# Fitting a minibinder to CmtR, swap by swap

How do you grip a protein surface that is both greasy and charged? This site on CmtR, an HTH-type transcriptional regulator from Citricoccus, mixes helical leucines, methionines, valines and alanines with arginines and aspartates. A binder has to shield the nonpolar groups from water while leaving each charge either solvated or paired.

The target sequence: MLTIATRLDVMHRLGRAMADPTRSRILLSLLECPGYPAELARDLGLSRSNVSNHLTCLRDCGIVAVAPEGRRTRYAIADAHLTRALTALVEVTLAVDASAPCMDPGCSVPGCCDAAQAAS

The starting design, an 87-residue minibinder with three helices: SPISSSLSEEERERMARFYAKAAQELLKKIDENLDEDVEDELIALMLAMAIMGAYLEESKSKDLRELKEKLQKEMMKKIDEYLKKKS

A model of the two together, with the target as the first chain:
């Protein structure tokens, strides 16, 4: 059983691990199905060494688990609770377009609706 | 940071705003489903806030840091309410 302080520390470490666009793309791929470094590299347009380094970081942080499978190594999300939480986060982020200016009149995020001014 | 040395301050702030929006949507979902088990949404909210915080570690944006502090207080309130319902 984890205390609130211990839970916040664990979440902070996970947040640091996930605060990388490439690792986030790898995690999204693993959320759909377990995968192998070579296939992840091909599918994401990344080098094999780059993907392997990111997977090692995710494994060391406890986010993904690894199992040998003959000549290959299979990676998957380490825990079903994490899978459910990541799924909930993904569902929310599908409603948010990070590349487009925000046109939501109810948005209270500072700088979010300034894209029209910056683009001029 | 050894993780995202290639991202500019502007790109880090854009990602922080993205996860701030995700956190706001999760808070809204939790409020709309008060009679249901929202454990998965609460964990997702904690993750969104942690990712936002990581992108802001070296940022000088006072507005985004104030938003993060506000959202963190709202998150902790929802966690406390959830734990009381479970007891």
């Amino acid at each position: 059983m984890l205390t609130i302080a211990t839970r916040l520390d664990v979440m902070h470490r996970l947040g640091r691990a996930m605060a990388d666009p490439t690792r986030s793309r790898i995690l999204l791929s693993l959320l759909e199905c377990p995968g192998y470094p070579a296939e992840l590299a091909r599918d994401l347009g990344l080098s094999r060494s780059n993907v392997s380094n990111h997977l090692t970081c995710l494994r060391d942080c406890g986010i993904v688990a690894v199992a040998p499978e003959g000549r290959r190594t299979r990676y998957a999300i380490a825990d079903a609770h994490l899978t459910r939480a990541l799924t909930a986060l993904v569902e929310v982020t599908l409603a948010v377009d990070a590349s487009a200016p925000c046109m939501d009149p109810g948005c209270s995020v500072p700088g979010c609706c300034d894209a029209a001014q910056a683009a001029s | 940071s050894p993780i995202s040395s290639s991202l500019s301050e502007e790109e880090r702030e854009r990602m922080a705003r993205f996860y701030a929006k995700a956190a706001q949507e999760l808070l809204k979902k939790i409020d709309e489903n008060l009679d249901e088990d929202v454990e998965d949404e609460l964990i997702a909210l904690m993750l969104a806030m942690a990712i936002m915080g990581a992108y802001l570690e070296e940022s000088k944006s006072k507005d985004l840091r104030e938003l993060k502090e506000k959202l963190q207080k709202e998150m902790m309130k929802k966690i406390d309410e959830y734990l009381k319902k479970k007891s």

Every structure and outcome here is computed rather than measured, with each swap's effect inferred from a modelled interface. Each round makes swaps in the best binder so far, called the parent sequence, and compares the result with it.

## Round 1: L26G + D63Y

Q: What's the predicted binding outcome of L26G + D63Y?

A: A large improvement. On binder helix 1, L26 rests against target V92, which glycine only grazes. On helix 3, D63 lies against target P110, whereas tyrosine meets target D104 and P105. The whole binder shifts: its E39 gains a salt bridge to target R84 and its A44 moves from target L89 to V92, while its Q24 loses a hydrogen bond to target S108.

Less bulk at 26 may let the helices settle differently, and aromatic rings often suit proline, but neither swap can be credited alone. Both carry forward in the new parent sequence.

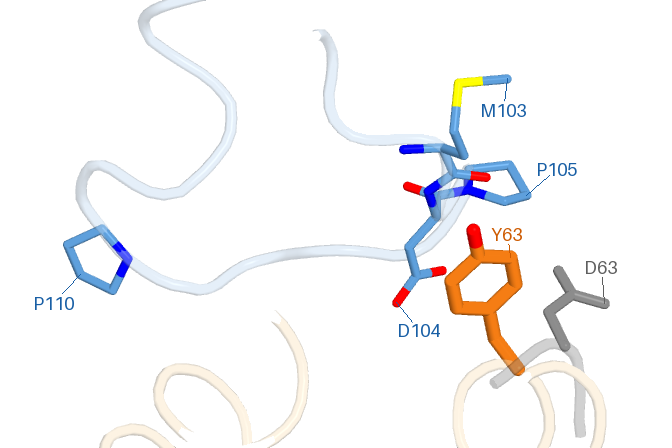
D63Y near target M103, D104, P105 and P110, with the old side chain gray, the new one orange and target residues blue. The close-ups each come from a single predicted structure, whose polar contacts are dashed; the text goes by what most predictions agree on, which may be fewer bonds.

## Round 2: F18M

Q: What would you expect F18M to do to binding strength, if anything?

A: Probably weaken it a great deal. F18, on binder helix 1, lies against target T93 and V96. With methionine, the binder cannot be placed reliably. A flexible chain may be a poor substitute for a broad, rigid ring here, even though both are hydrophobic.

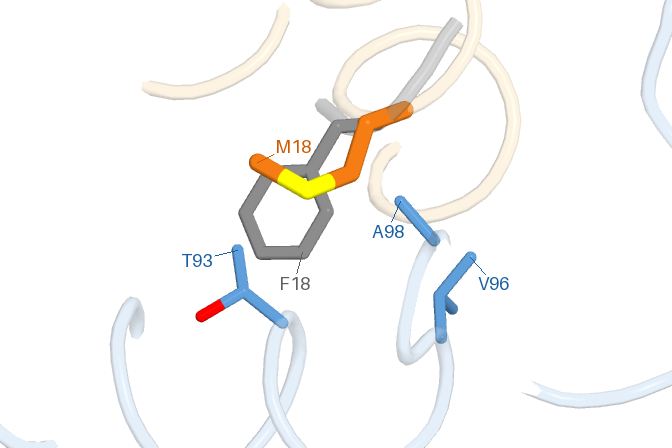
F18M beside target T93, V96 and A98.

## Round 3: P2Q + E39D

Q: Would leaving P2Q + E39D off the panel mean missing a better binder?

A: No, predicted binding declines sharply. Binder P2 sits in a loop with no stable target contact, while E39 on helix 2 forms salt bridges with target R7 and R84. The variant has no dependable bound arrangement. Aspartate keeps the charge but is one carbon shorter, so reach could be the problem, though P2Q may contribute.

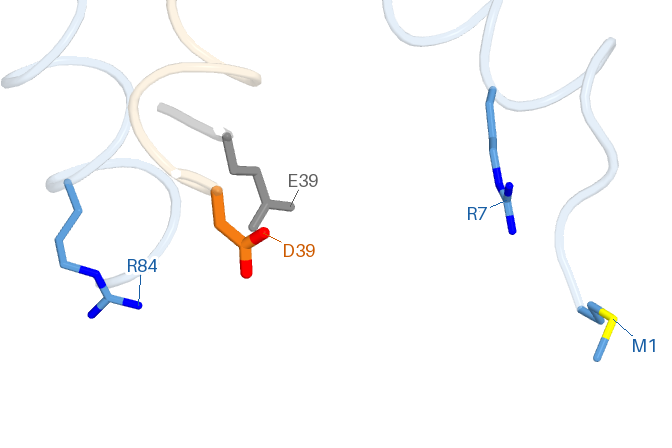
E39D with target M1, R7 and R84.

## Round 4: I51A

Q: Is I51A predicted to be affinity-enhancing, affinity-reducing or neutral?

A: Strongly affinity-reducing. I51, on binder helix 2, covers target G15, M18 and A19. With alanine, the binder's placement becomes uncertain. Small target residues such as glycine and alanine leave room for a partner to fill, and a lone methyl group probably falls short.

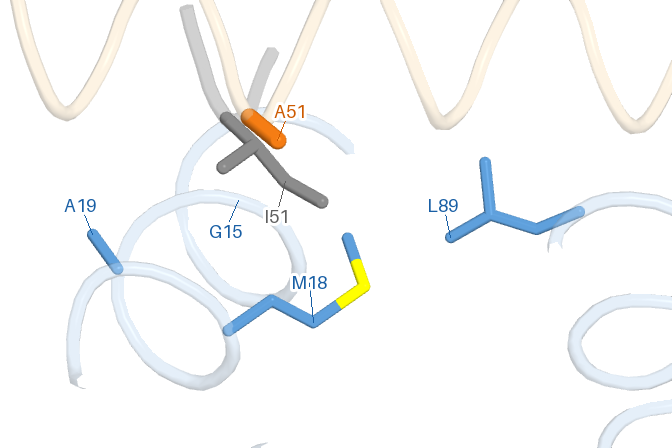
I51A facing target G15, M18, A19 and L89.

## Round 5: L47R + I51T

Q: Suppose L47R + I51T goes into the binder. What happens to binding?

A: It is expected to weaken greatly. On binder helix 2, L47 nestles among target M11, L14, A85 and L89, a turn away from I51. No trustworthy pose emerges for the variant. A charge and a hydroxyl are probably costly to bury in this oily patch, though their effects cannot be separated.

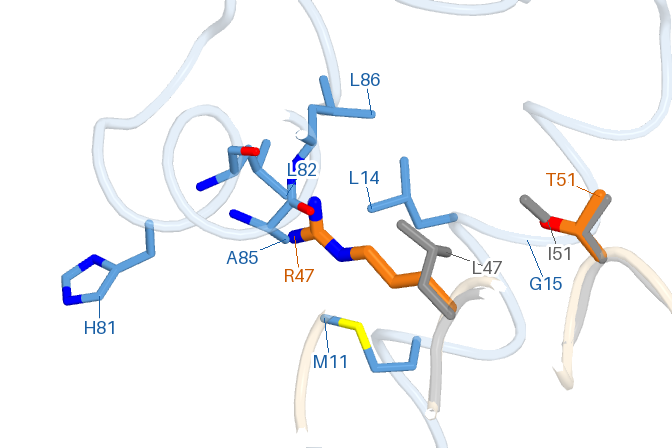
L47R + I51T laid onto the parent sequence's pose, near target M11, L14, G15, A85 and L86.

## Round 6: K29V

Q: What's the modelled binding outcome of K29V?

A: A reduction. K29, on binder helix 1, leans on target V92, while valine makes no lasting contact. Lysine has a long hydrocarbon stem beneath its charge, and a short, branched side chain may be unable to span the same distance.

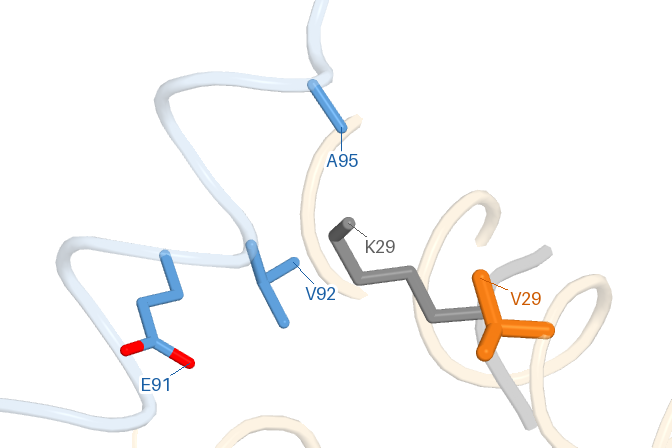
K29V near target E91, V92 and A95.

## Round 7: E39D + A44L

Q: How would you expect E39D + A44L to affect binding strength?

A: It is predicted to weaken it severely. On binder helix 2, E39 pairs with target R7 and R84, and A44 tucks against target A88 and V92. The variant yields no reliable complex. Leucine may crowd a space suited to alanine, the shorter acid may miss its partners, or both.

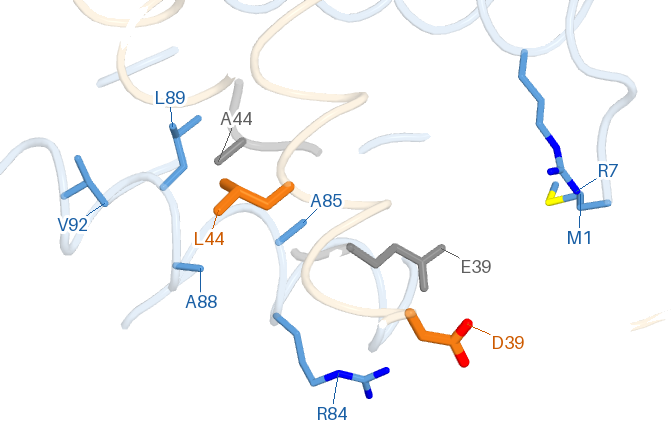
E39D + A44L with target R7, R84, A88 and V92.

## Round 8: A54W

Q: If we skip A54W, do we miss a better binder?

A: No, computed binding falls steeply. A54, on binder helix 2, sits against target R16. Tryptophan can stack well with arginine, but only given room, and here the bound position becomes uncertain. The ring is plausibly too large for the gap.

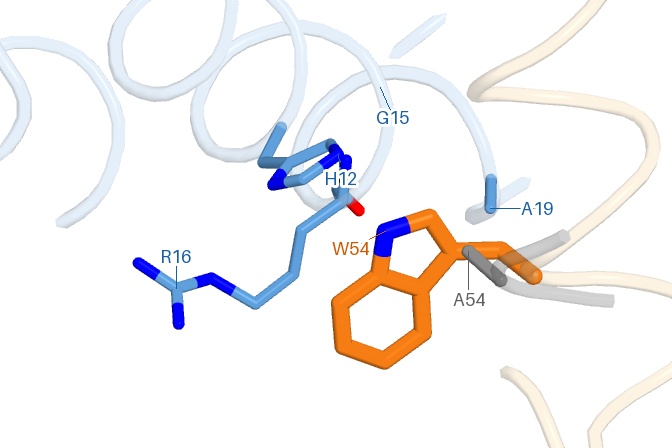
A54W beside target H12, G15, R16 and A19.

## Round 9: G26W

Q: Does G26W classify as affinity-enhancing, affinity-reducing or neutral?

A: Affinity-reducing, by a wide predicted margin. Binder G26 only brushes target V92, which might look like space waiting to be filled. Yet tryptophan leaves the binder without a convincing pose. The lack of a side chain may be what lets helix 1 sit as it does.

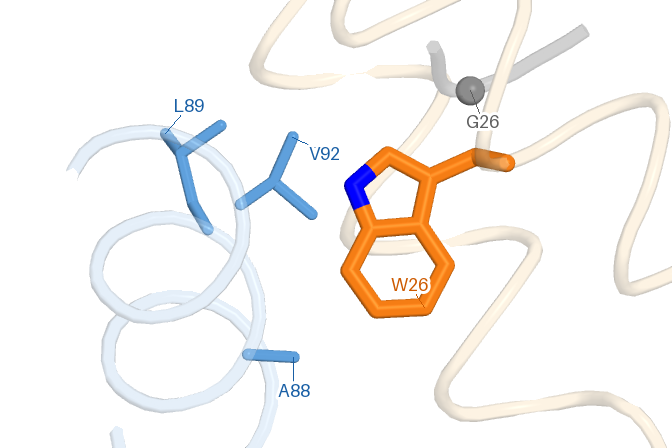
G26W near target A88, L89 and V92.

## Round 10: E39V + L47F

Q: Suppose we introduce E39V + L47F. What becomes of binding?

A: It is predicted to be much weaker. Valine cannot form binder E39's salt bridges to target R7 and R84, and phenylalanine may fit awkwardly where binder L47 meets target M11, L14, A85 and L89. With paired swaps and no dependable structure, the cause stays open.

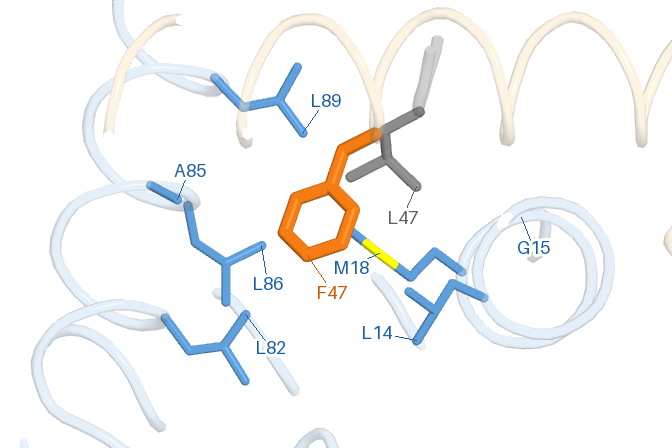
L47F among target L14, M18, A85, L86 and L89.

## Round 11: R17V

Q: What's the computed binding outcome of R17V?

A: No meaningful shift. At this spot on binder helix 1, arginine and valine both touch target C112, suggesting that the charge is dispensable. Binder E10 also picks up target P110, and binder Y63 picks up target C107, without evident benefit. The parent sequence keeps R17.

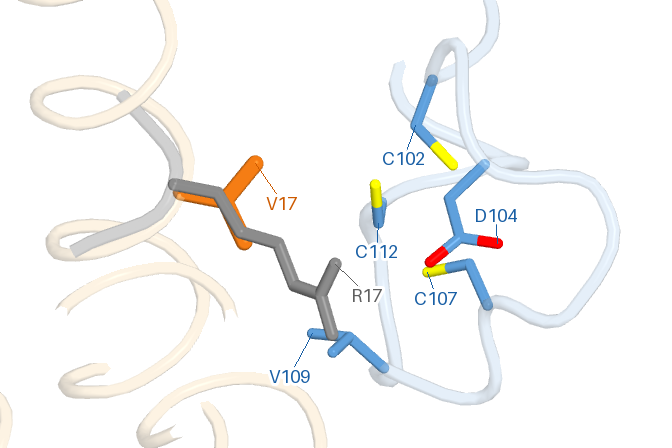
R17V near target C107, V109 and C112.

## Round 12: K29M + M46F

Q: What, if anything, should we expect K29M + M46F to do to binding?

A: Weaken it, by prediction. Methionine preserves binder K29's contact with target V92. On helix 2, phenylalanine keeps M46's contacts with target L8 and M11 and adds target R7. These contacts do not explain the decline, and either swap could be responsible.

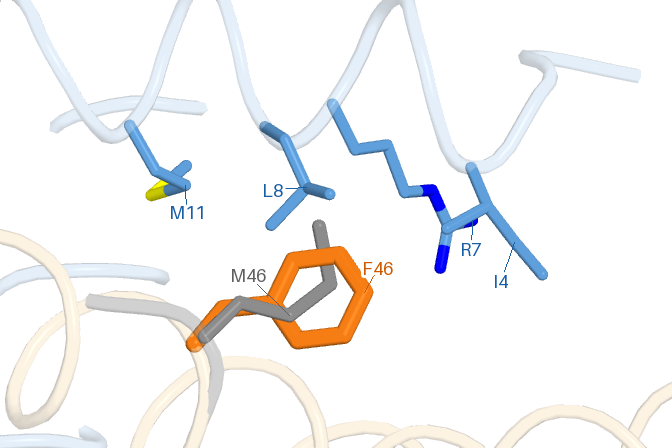
M46F beside target I4, R7, L8 and M11.

## Round 13: K21M + E25W

Q: Would a panel without K21M + E25W be missing a better binder?

A: No, modelled binding is far weaker. On binder helix 1, methionine retains K21's contact with target V96. Tryptophan, however, only skims target V92 and A95, where E25 fits closely, and binder K29 loses its hold on V92. The bulky ring may disturb this stretch, though it is not tested alone.

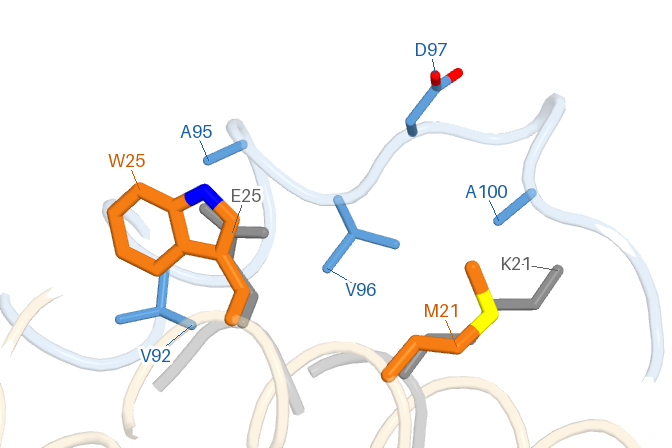
K21M + E25W with target V92, A95, V96 and D97.

## Round 14: G26T

Q: How does G26T classify: affinity-enhancing, affinity-reducing or neutral?

A: Affinity-reducing, in the prediction. Like glycine, threonine hardly meets target V92. Elsewhere, binder Y82 gains target I4, but binder R17, E25 and A44 lose target C112, A95 and V92, respectively. Together with G26W, this suggests that bulk at 26 upsets how the binder sits, with more bulk costing more.

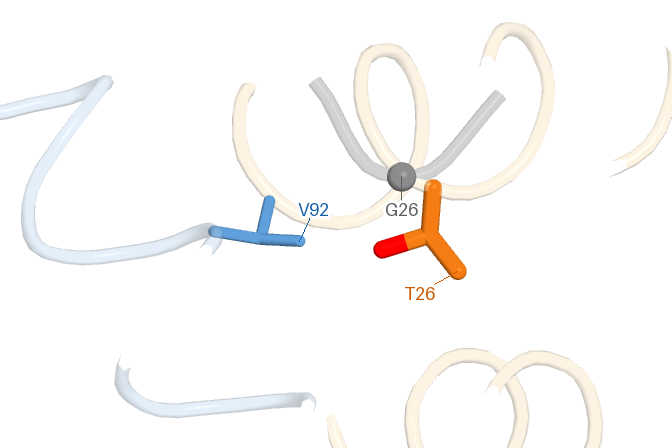
G26T next to target V92.

## Round 15: I43L

Q: Suppose the binder carries I43L. What happens to its binding?

A: It is predicted to improve. On binder helix 2, I43 contacts target A85, whereas leucine lies against target R84. The two side chains are the same size, but leucine branches farther from the backbone. That shape may better suit both the helix and the arginine's hydrocarbon stem. I43L joins L26G + D63Y in the parent sequence.

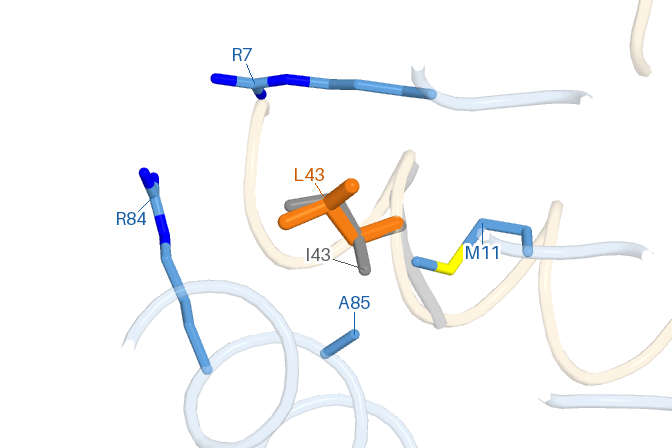
I43L among target R7, M11, R84 and A85.

## Round 16: A22I + A50L

Q: What's the expected binding outcome of A22I + A50L?

A: A large reduction. Binder A22 on helix 1 and A50 on helix 2 make only glancing contact with the target. Isoleucine now presses on target V92 and T93, and leucine on target M11. However, binder F18, Y19 and M46 lose target V96, L89 and M11, respectively. One or both larger side chains may gain contact at their neighbours' expense.

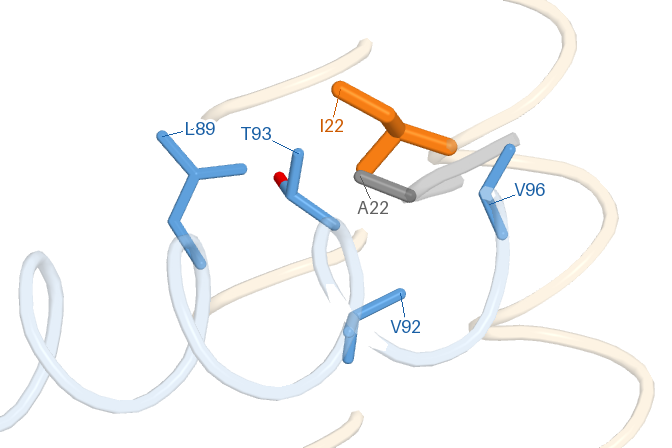
A22I facing target L89, V92, T93 and V96.

## Round 17: L47V

Q: What effect on binding strength would you expect from L47V?

A: A steep predicted drop. In the current parent sequence, binder L47 spans two target helices, touching M11 and L14 on one and A85, L86 and L89 on the other. Valine keeps only M11 and L14, and so appears too short to bridge them.

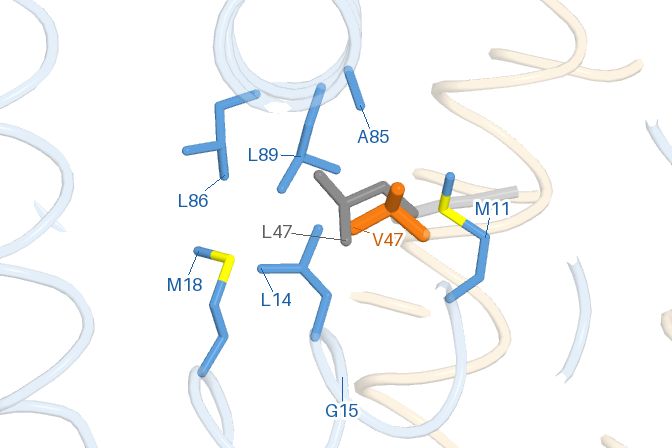
L47V with target M11, L14, A85, L86 and L89.

## Round 18: Y55R

Q: Would passing over Y55R mean missing a better binder?

A: No, predicted binding declines greatly. Y55, on binder helix 2, rests on target A19 and hydrogen bonds to the backbone of target D20. Arginine still touches A19 but bonds to that residue's backbone instead. Tyrosine's rigid ring may position its donor better, and a positive charge may be harder to accommodate.

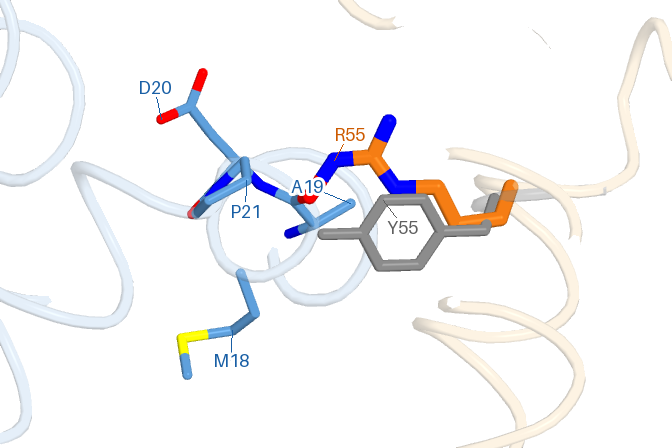
Y55R beside target M18, A19, D20 and P21.

## What CmtR wants from a binder

The best design overall comes from round 15 and carries L26G + I43L + D63Y. It is predicted to bind far better than the start, with a confidently modelled interface.

Its sequence: SPISSSLSEEERERMARFYAKAAQEGLKKIDENLDEDVEDELLALMLAMAIMGAYLEESKSKYLRELKEKLQKEMMKKIDEYLKKKS

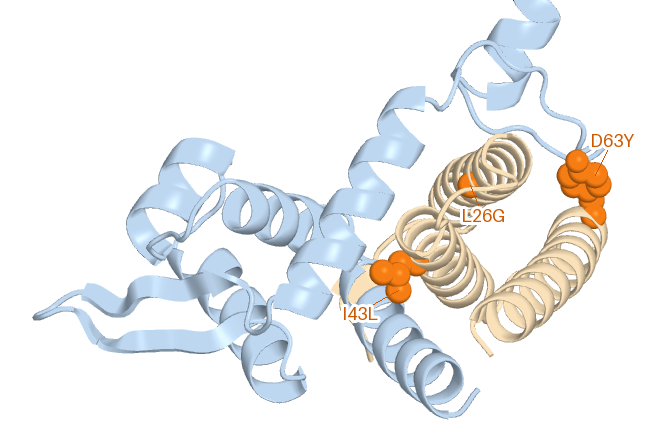
The whole final complex, with the target pale blue, the binder pale orange and side chains that differ from the start as orange spheres.

The predictions favor a closely fitted hydrophobic face on binder helix 2: leucine at 47 to bridge two target helices, isoleucine at 51 to cover target G15 and M18, and leucine at 43 against target R84. They also favor aromatics at binder positions 18 and 55, with phenylalanine on target T93 and V96 and tyrosine bonding to the backbone of target D20.

Around this core, binder E39 pairs with target R7 and R84, binder D40 with target R84, and binder E57 with target R16. Keeping these acids looks prudent, although none is varied alone. Binder K29 is favored over valine, while position 17 accepts either arginine or valine. Binder Y63 touches target D104, but its own contribution is unresolved.

Small residues matter too: the predictions favor glycine at binder position 26 and alanine at 54, with less direct support for alanine at 22, 44 and 50. They argue against enlarging these positions, shortening the core's hydrophobic side chains or putting polar groups in their place.